Mutations in a minibinder designed against the RsbRD N-terminal domain

The starting design was a helical minibinder of 73 residues: SIEERLKRLYERLKERIDSGRASDAELMRIALRFVYDNGVEIRKDFALQNLAAFVLSGNGDAEKLLSMIKRLI

Its target was a bacterial RsbT co-antagonist protein RsbRD N-terminal domain-containing protein: MELQKALANKKKEILSLWIERTLDSYASPGFFKQSQDPFANPVGSNISAGLTSIYELLLTDTDQQAYCQPIDQVVRIRAVQDFTPAQAVAPFLELKWVVKQVFSLDKETKPLLGLLDQLDCTIDGIALTAFNIYSECREQLYQNRIRELKSGSAILTDAACPSALMRQHLDTSGPDAGK

A model of the two together, with the target as the first chain:
């Protein structure tokens, strides 16, 4: 049996375990497993949808660029949650282990365990993409925090602020006066 | 507090929806800013993480967003 055919045949089992392991990484795992409704459980539904899309791309001969959207869907959420960087991206590195668990339980797929190293380049690419997206999300959070602190200074310069009054001595050409 | 900020977000979004002056995209940008400005408190609260996930998913449905916020306040 060919590796790609076996991966397609075991899609349901692999995704079920992969999604469950990912949701089990939370402190209260049941909280994000309670519903597949994207409005009742956006965290759980987006993780499930994103991991499903990633696995479907794995089953095709797809460029690494195609993985960016579903990786972003998962990682962007995990970046606002209480995870270390490693914890946030760990699910992508665990995919090979998930496949091993599923393949080892079936006589038809167990002989293919020695071929799973063929997934390593793809999984490494997925994990590196996830790390880049995580870093971008964290940078955005830090930039917004910096802007919020500067806005706090601007709030201190509202209509009653001395800084607003000091600008009046320089307002001979202020464009704000023309509005 | 985060509870007071969430109530103010609700009121701001509701007023803009009721007045007809804002697009769904503008309302979602206001919510996105809330998510990024309150990251510390969101990291502590699973229900707020679900709100953040809805905003981050890019769904763009401001009425459903308002409904989700209403349930939290």
């Amino acid at each position: 049996m060919e590796l790609q055919k076996a991966l397609a045949n075991k899609k349901k089992e692999i995704l079920s375990l992969w999604i469950e392991r990912t949701l089990d990484s939370y402190a209260s795992p049941g909280f994000f497993k309670q519903s597949q409704d994207p409005f009742a459980n956006p965290v759980g539904s987006n993780i499930s949808a994103g991991l499903t899309s990633i696995y479907e791309l794995l089953l095709t001969d797809t460029d690494q660029q195609a993985y960016c959207q579903p990786i972003d869907q998962v990682v962007r959420i995990r970046a606002v949650q209480d995870f270390t960087p490693a914890q946030a991206v760990a699910p992508f590195l665990e995919l090979k282990w998930v496949v091993k668990q599923v393949f080892s339980l079936d006589k038809e797929t167990k002989p293919l365990l020695g071929l799973l190293d063929q997934l390593d380049c793809t999984i490494d690419g997925i994990a590196l993409t996830a790390f880049n997206i995580y870093s971008e999300c964290r940078e955005q959070l830090y930039q917004n925090r910096i802007r919020e602190l500067k806005s706090g200074s601007a709030i201190l310069t509202d209509a009653a602020c001395p800084s607003a009054l000091m600008r009046q001595h320089l307002d001979t050409s202020g464009p704000d006066a023309g509005k | 507090s985060i509870e007071e900020r969430l109530k103010r977000l609700y009121e701001r979004l509701k007023e803009r929806i009721d007045s007809g002056r804002a697009s769904d995209a503008e309302l979602m940008r206001i919510a996105l800013r809330f998510v990024y400005d309150n990251g510390v408190e969101i990291r502590k609260d699973f229900a707020l993480q679900n709100l953040a996930a809805f905003v981050l998913s890019g769904n763009g449905d401001a009425e459903k967003l308002l409904s989700m916020i209403k349930r939290l306040i």

All structures and binding outcomes described here were computed, and none was measured. Binder helix 3 lay across a largely hydrophobic surface that included target F31, F32, F39, P42, V43, I77 and V80, with helix 4 touching its edge. Helix 2 reached target Q81 and D82 and ran beside the target helix spanning R138 to E148. Each candidate was made by mutating the best binder so far, called the incumbent, and was compared with it.

The first candidate carried R33->N in helix 2, where the arginine sat close to the like-charged target R147. The substitution greatly enhanced predicted affinity, and this candidate became the incumbent. N33 only grazed target N144, but binder Y36 gained a hydrogen bond to target R76, binder R43 gained one to the backbone of target F83, and binder I42 settled against target V80. Relief of charge repulsion probably let the helix seat better.

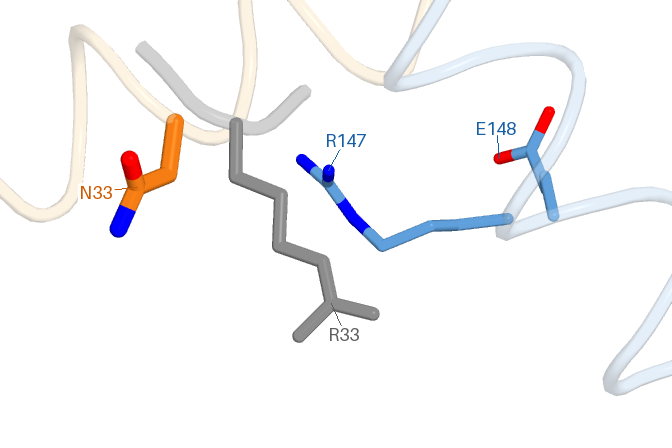
R33->N beside target R147 and E148, with the old side chain in gray, the new one in orange and target residues in blue. Only one of the repeated predictions is pictured each time, with dashes for its possible hydrogen bonds; only those that persist from model to model count as bonds in the text.

Q49->I replaced a helix 3 glutamine that rested on target Q81 and hydrogen-bonded to it. The mutation was predicted to weaken binding sharply, and no reliable bound arrangement emerged. An isoleucine side chain cannot form hydrogen bonds, so the likely cost was the pairing with target Q81.

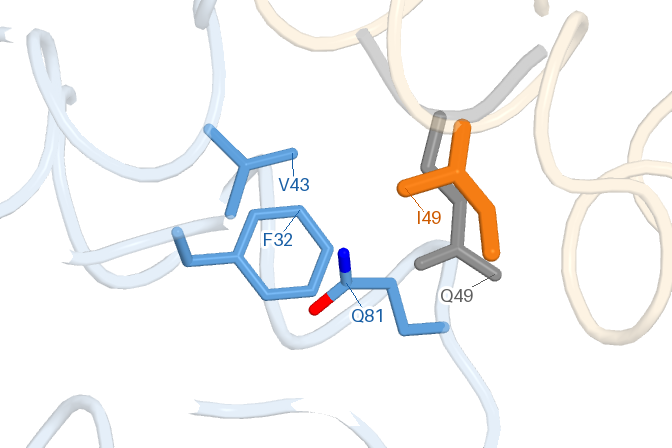
Q49->I with target F32, V43 and Q81.

R43->S shortened a helix 2 arginine that formed a salt bridge with target D82 and hydrogen bonds to the backbone of target Q81 and F83, although it also lay near target R138. It seemed to hurt modelled binding badly. Serine still touched target Q81 and D82 but made none of those polar interactions, and binder Y36 lost its bond to target R76. The arginine's reach and charge apparently outweighed any repulsion from target R138.

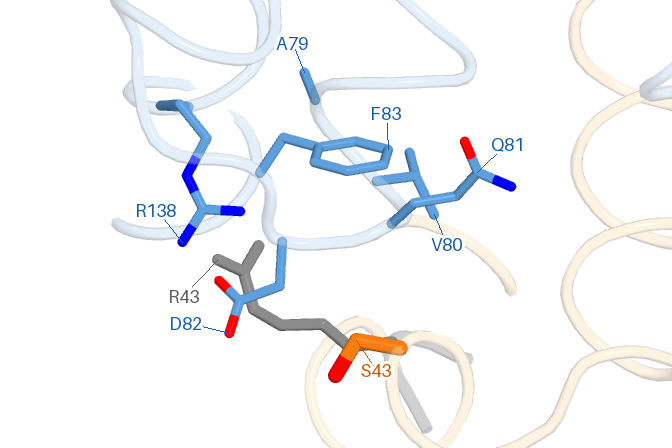
R43->S with target Q81, D82, F83 and R138.

Y36->H + A53->M altered both main contact helices. The tyrosine had bonded to target R76 and lain against target Q140, L141 and N144, while the alanine sat on target P42, V43 and I77. Under these mutations, predicted affinity fell steeply. The binder adopted a different pose, with H36 bonding to target R138 and touching target L141 and Y142, and M53 additionally reaching target N46. The larger methionine may have displaced the binder, but neither mutation was tested alone.

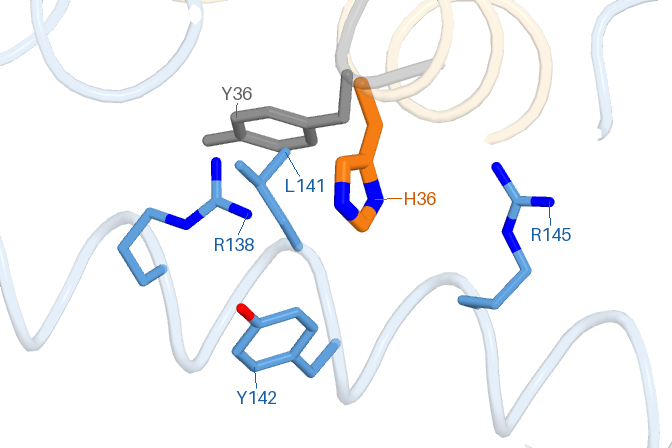
Y36->H with target R138, L141, Y142 and R145, the old binder overlaid on the new pose.

N50->M removed a helix 3 amide that nestled against target F32, P42 and V43 and bonded to the backbone of the last. The substitution greatly reduced predicted affinity, and the binder could not be placed with confidence. Despite its hydrophobic neighbours, this position probably needed a polar group to satisfy the target backbone.

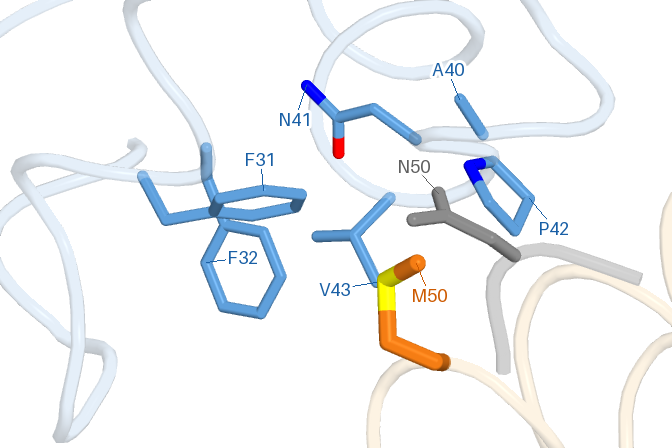
N50->M with target F32, N41, P42 and V43.

A47->V + Q49->T exchanged an alanine that brushed target F31 and the glutamine paired with target Q81. This candidate was predicted to bind much more weakly and had no dependable pose. Threonine may have been too short to reach target Q81, and both new residues are beta-branched, which helices tend to disfavor. Their effects could not be separated.

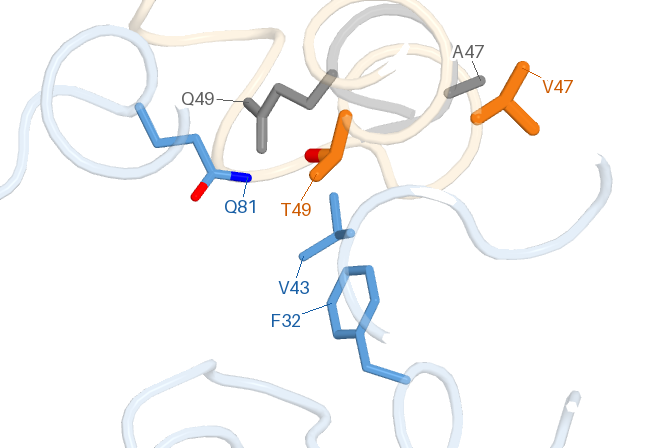
A47->V + Q49->T with target F32, V43 and Q81.

N33->L + F46->M changed the asparagine that grazed target N144 and a helix 3 phenylalanine lying against target S28, F31 and F32. The pair appeared to harm computed binding severely. M46 kept the same neighbours and L33 skimmed target M166, but the pose shifted, and helix 2 lost a hydrogen bond to target N144 and packing against target R145 and V80. Loss of aromatic packing was a plausible cause, though the leucine may have contributed.

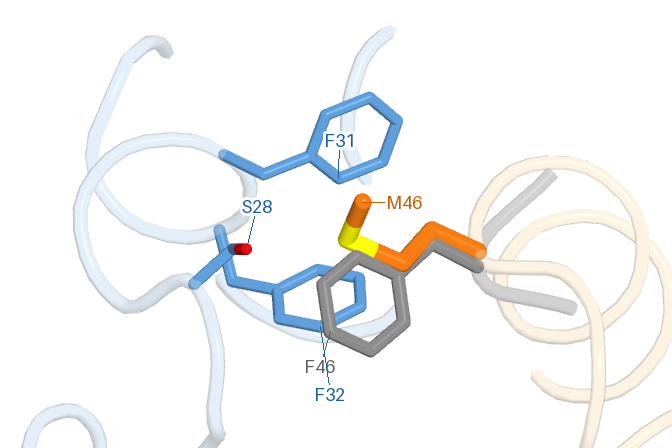
F46->M with target S28, F31 and F32, the old binder overlaid on the new pose.

V35->F enlarged a helix 2 valine in marginal contact with target V80 and L141. Expected affinity dropped a long way, and the bound geometry was uncertain. The valine's sparse contacts did not explain this, although there may have been too little room for a ring.

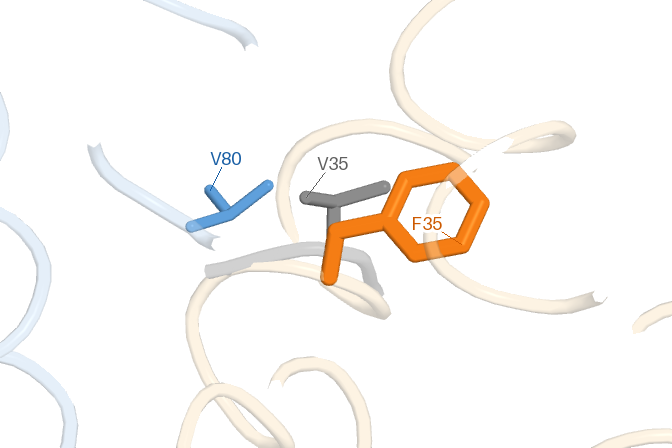
V35->F with target V80, the variant overlaid on the earlier design's pose.

V40->T + K64->Q replaced a helix 2 valine resting on target R145 and a helix 4 lysine resting on target F39. The substitutions strongly reduced modelled affinity, leaving no trustworthy placement. Each trimmed nonpolar surface from a packing contact, and either could have been responsible.

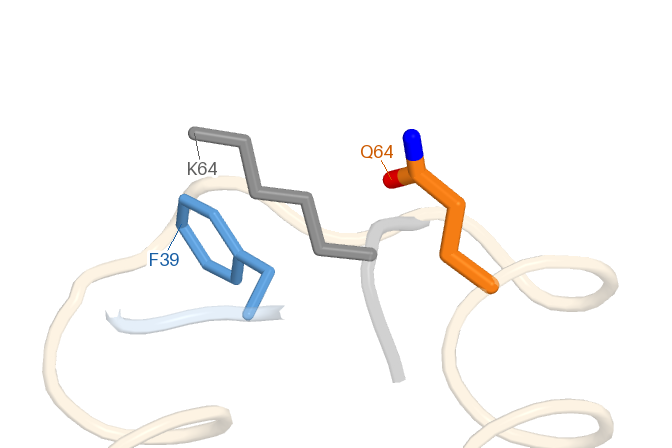
K64->Q with target F39, the variant overlaid on the earlier design's pose.

R43->Y put an aromatic ring in place of the arginine that engaged target D82 and the adjoining backbone. It was predicted to weaken binding greatly, and no well-defined complex resulted. Taken with the serine result, this suggested that the site needed arginine's charge and hydrogen-bond donors, for which bulk was no substitute.

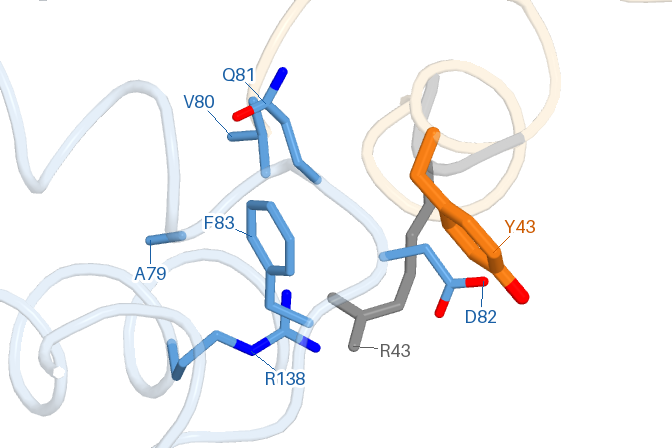
R43->Y with target Q81, D82, F83 and R138, the variant overlaid on the earlier design's pose.

V40->F + Q49->V changed the valine on target R145 and the glutamine bonded to target Q81. The combination seemed very damaging to predicted binding, and its pose was unresolved. As with the other replacements of binder Q49, losing the amide was a likely factor, but the phenylalanine's share was unknown.

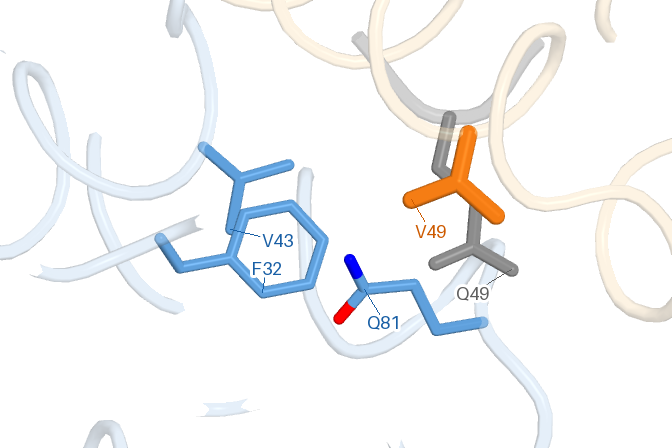
Q49->V with target F32, V43 and Q81.

L56->E introduced a carboxylate where a helix 3 leucine lay against target R76 and V80. Under this mutation, computed affinity went down steeply, with no credible pose. A salt bridge to target R76 was conceivable, but nonpolar packing against that arginine and the nearby valine apparently mattered more.

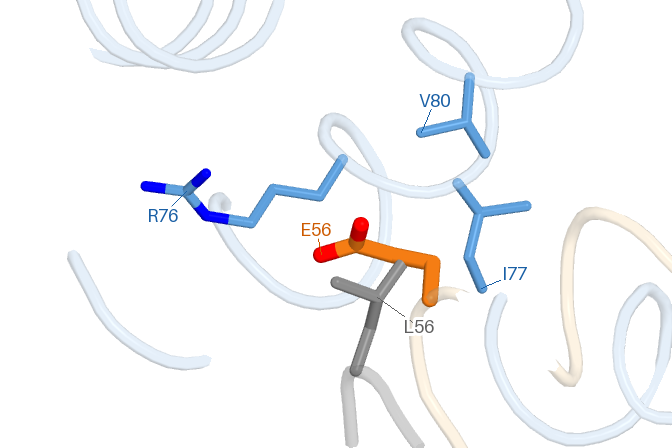
L56->E with target R76, I77 and V80.

G39->W + N50->Q replaced a helix 2 glycine that scarcely reached target L141 and lengthened the amide bonded to the backbone of target V43. The substitutions enhanced predicted affinity, and this candidate, which retained N33, became the incumbent. W39 lay against target R138, L141 and Y142 and bonded to the backbone of target L141. Q50 kept the asparagine's interactions and added packing and a hydrogen bond with target N41. Target R76 now bonded to the backbone of binder L56 instead of to binder Y36, while binder V40 and I42 lost their packing. Added burial and hydrogen bonding probably outweighed these losses, though neither mutation could be credited alone.

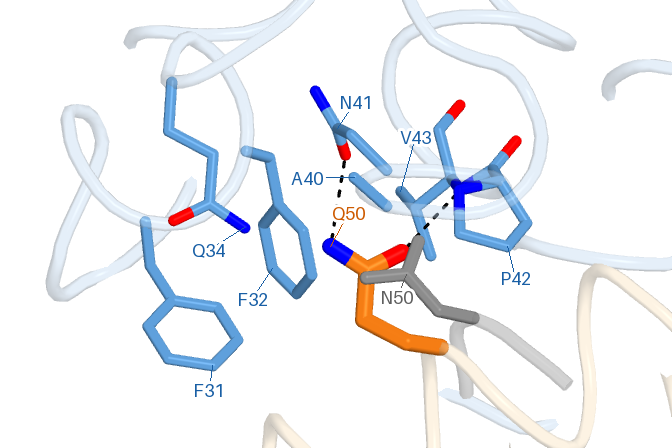
N50->Q with target F32, N41, P42 and V43.

V35->A shrank the valine, which in the new incumbent only brushed target V80. The mutation was predicted to weaken binding. A35 made no consistent target contact, and the bond between the binder L56 backbone and target R76 disappeared. Since phenylalanine had also done poorly here, valine may have been a suitable size to support the surrounding structure.

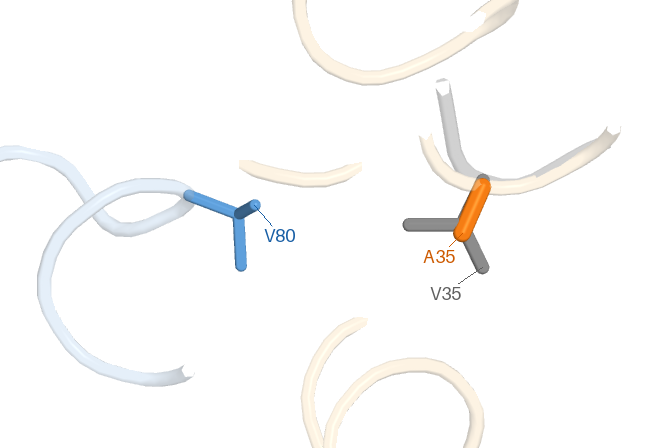
V35->A with target V80.

A47->Y + A53->V enlarged two helix 3 alanines, the first at the edge of target F31 and the second seated on target P42, V43 and I77. The pair seemed to hurt modelled binding severely, and the binder's position was unreliable. Crowding at binder position 53 would fit both this result and the earlier methionine candidate, but each carried a second mutation.

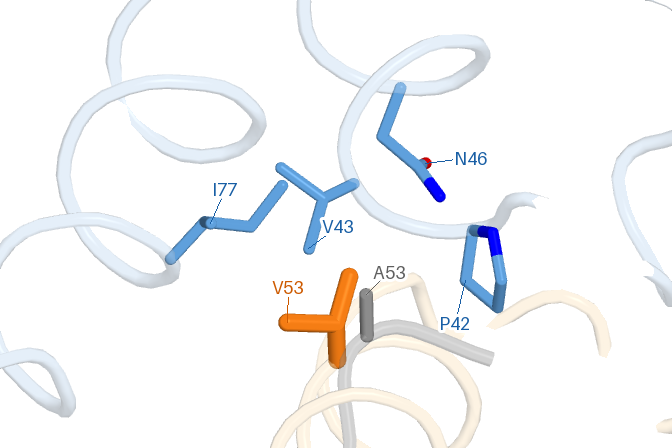
A53->V with target P42, V43, N46 and I77.

The best design overall carried R33->N + G39->W + N50->Q. It had a confidently modelled interface and was predicted to bind far better than the starting design.

Its sequence was: SIEERLKRLYERLKERIDSGRASDAELMRIALNFVYDNWVEIRKDFALQQLAAFVLSGNGDAEKLLSMIKRLI

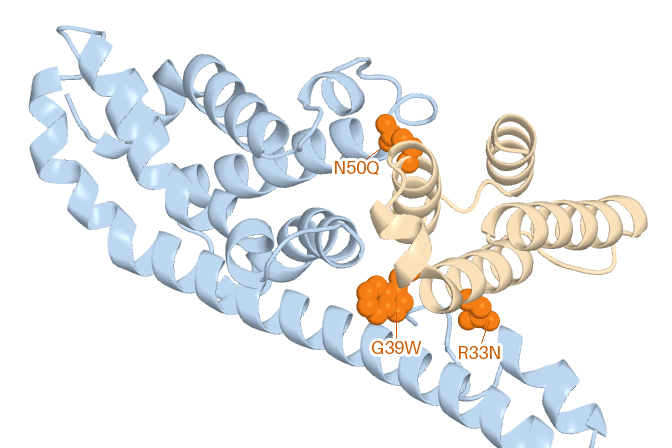
The final complex, with the target in pale blue, the binder in pale orange and the side chains that differ from the start as orange spheres.

Against this target, the predictions favored hydrophobic packing held in place by specific polar side chains. The clearest polar preferences on the binder were arginine at 43 for target D82, glutamine at 49 for target Q81, and an amide at 50 for the backbone of target V43. Leucine suited position 56, against target R76 and V80. Tryptophan at 39, covering target L141 and Y142, was favored together with glutamine at 50, as was a neutral asparagine in place of arginine at 33. Paired mutations gave weaker support for keeping an aromatic ring at 46 and a small residue at 53. Binder Y36, F54, K64 and M68 completed the main packing surface but were never varied on their own.

The predictions argued against positive charge near target R147, removal of the hydrogen-bonding groups at binder positions 43, 49 and 50, a carboxylate at 56, and a side chain much larger or smaller than valine at 35.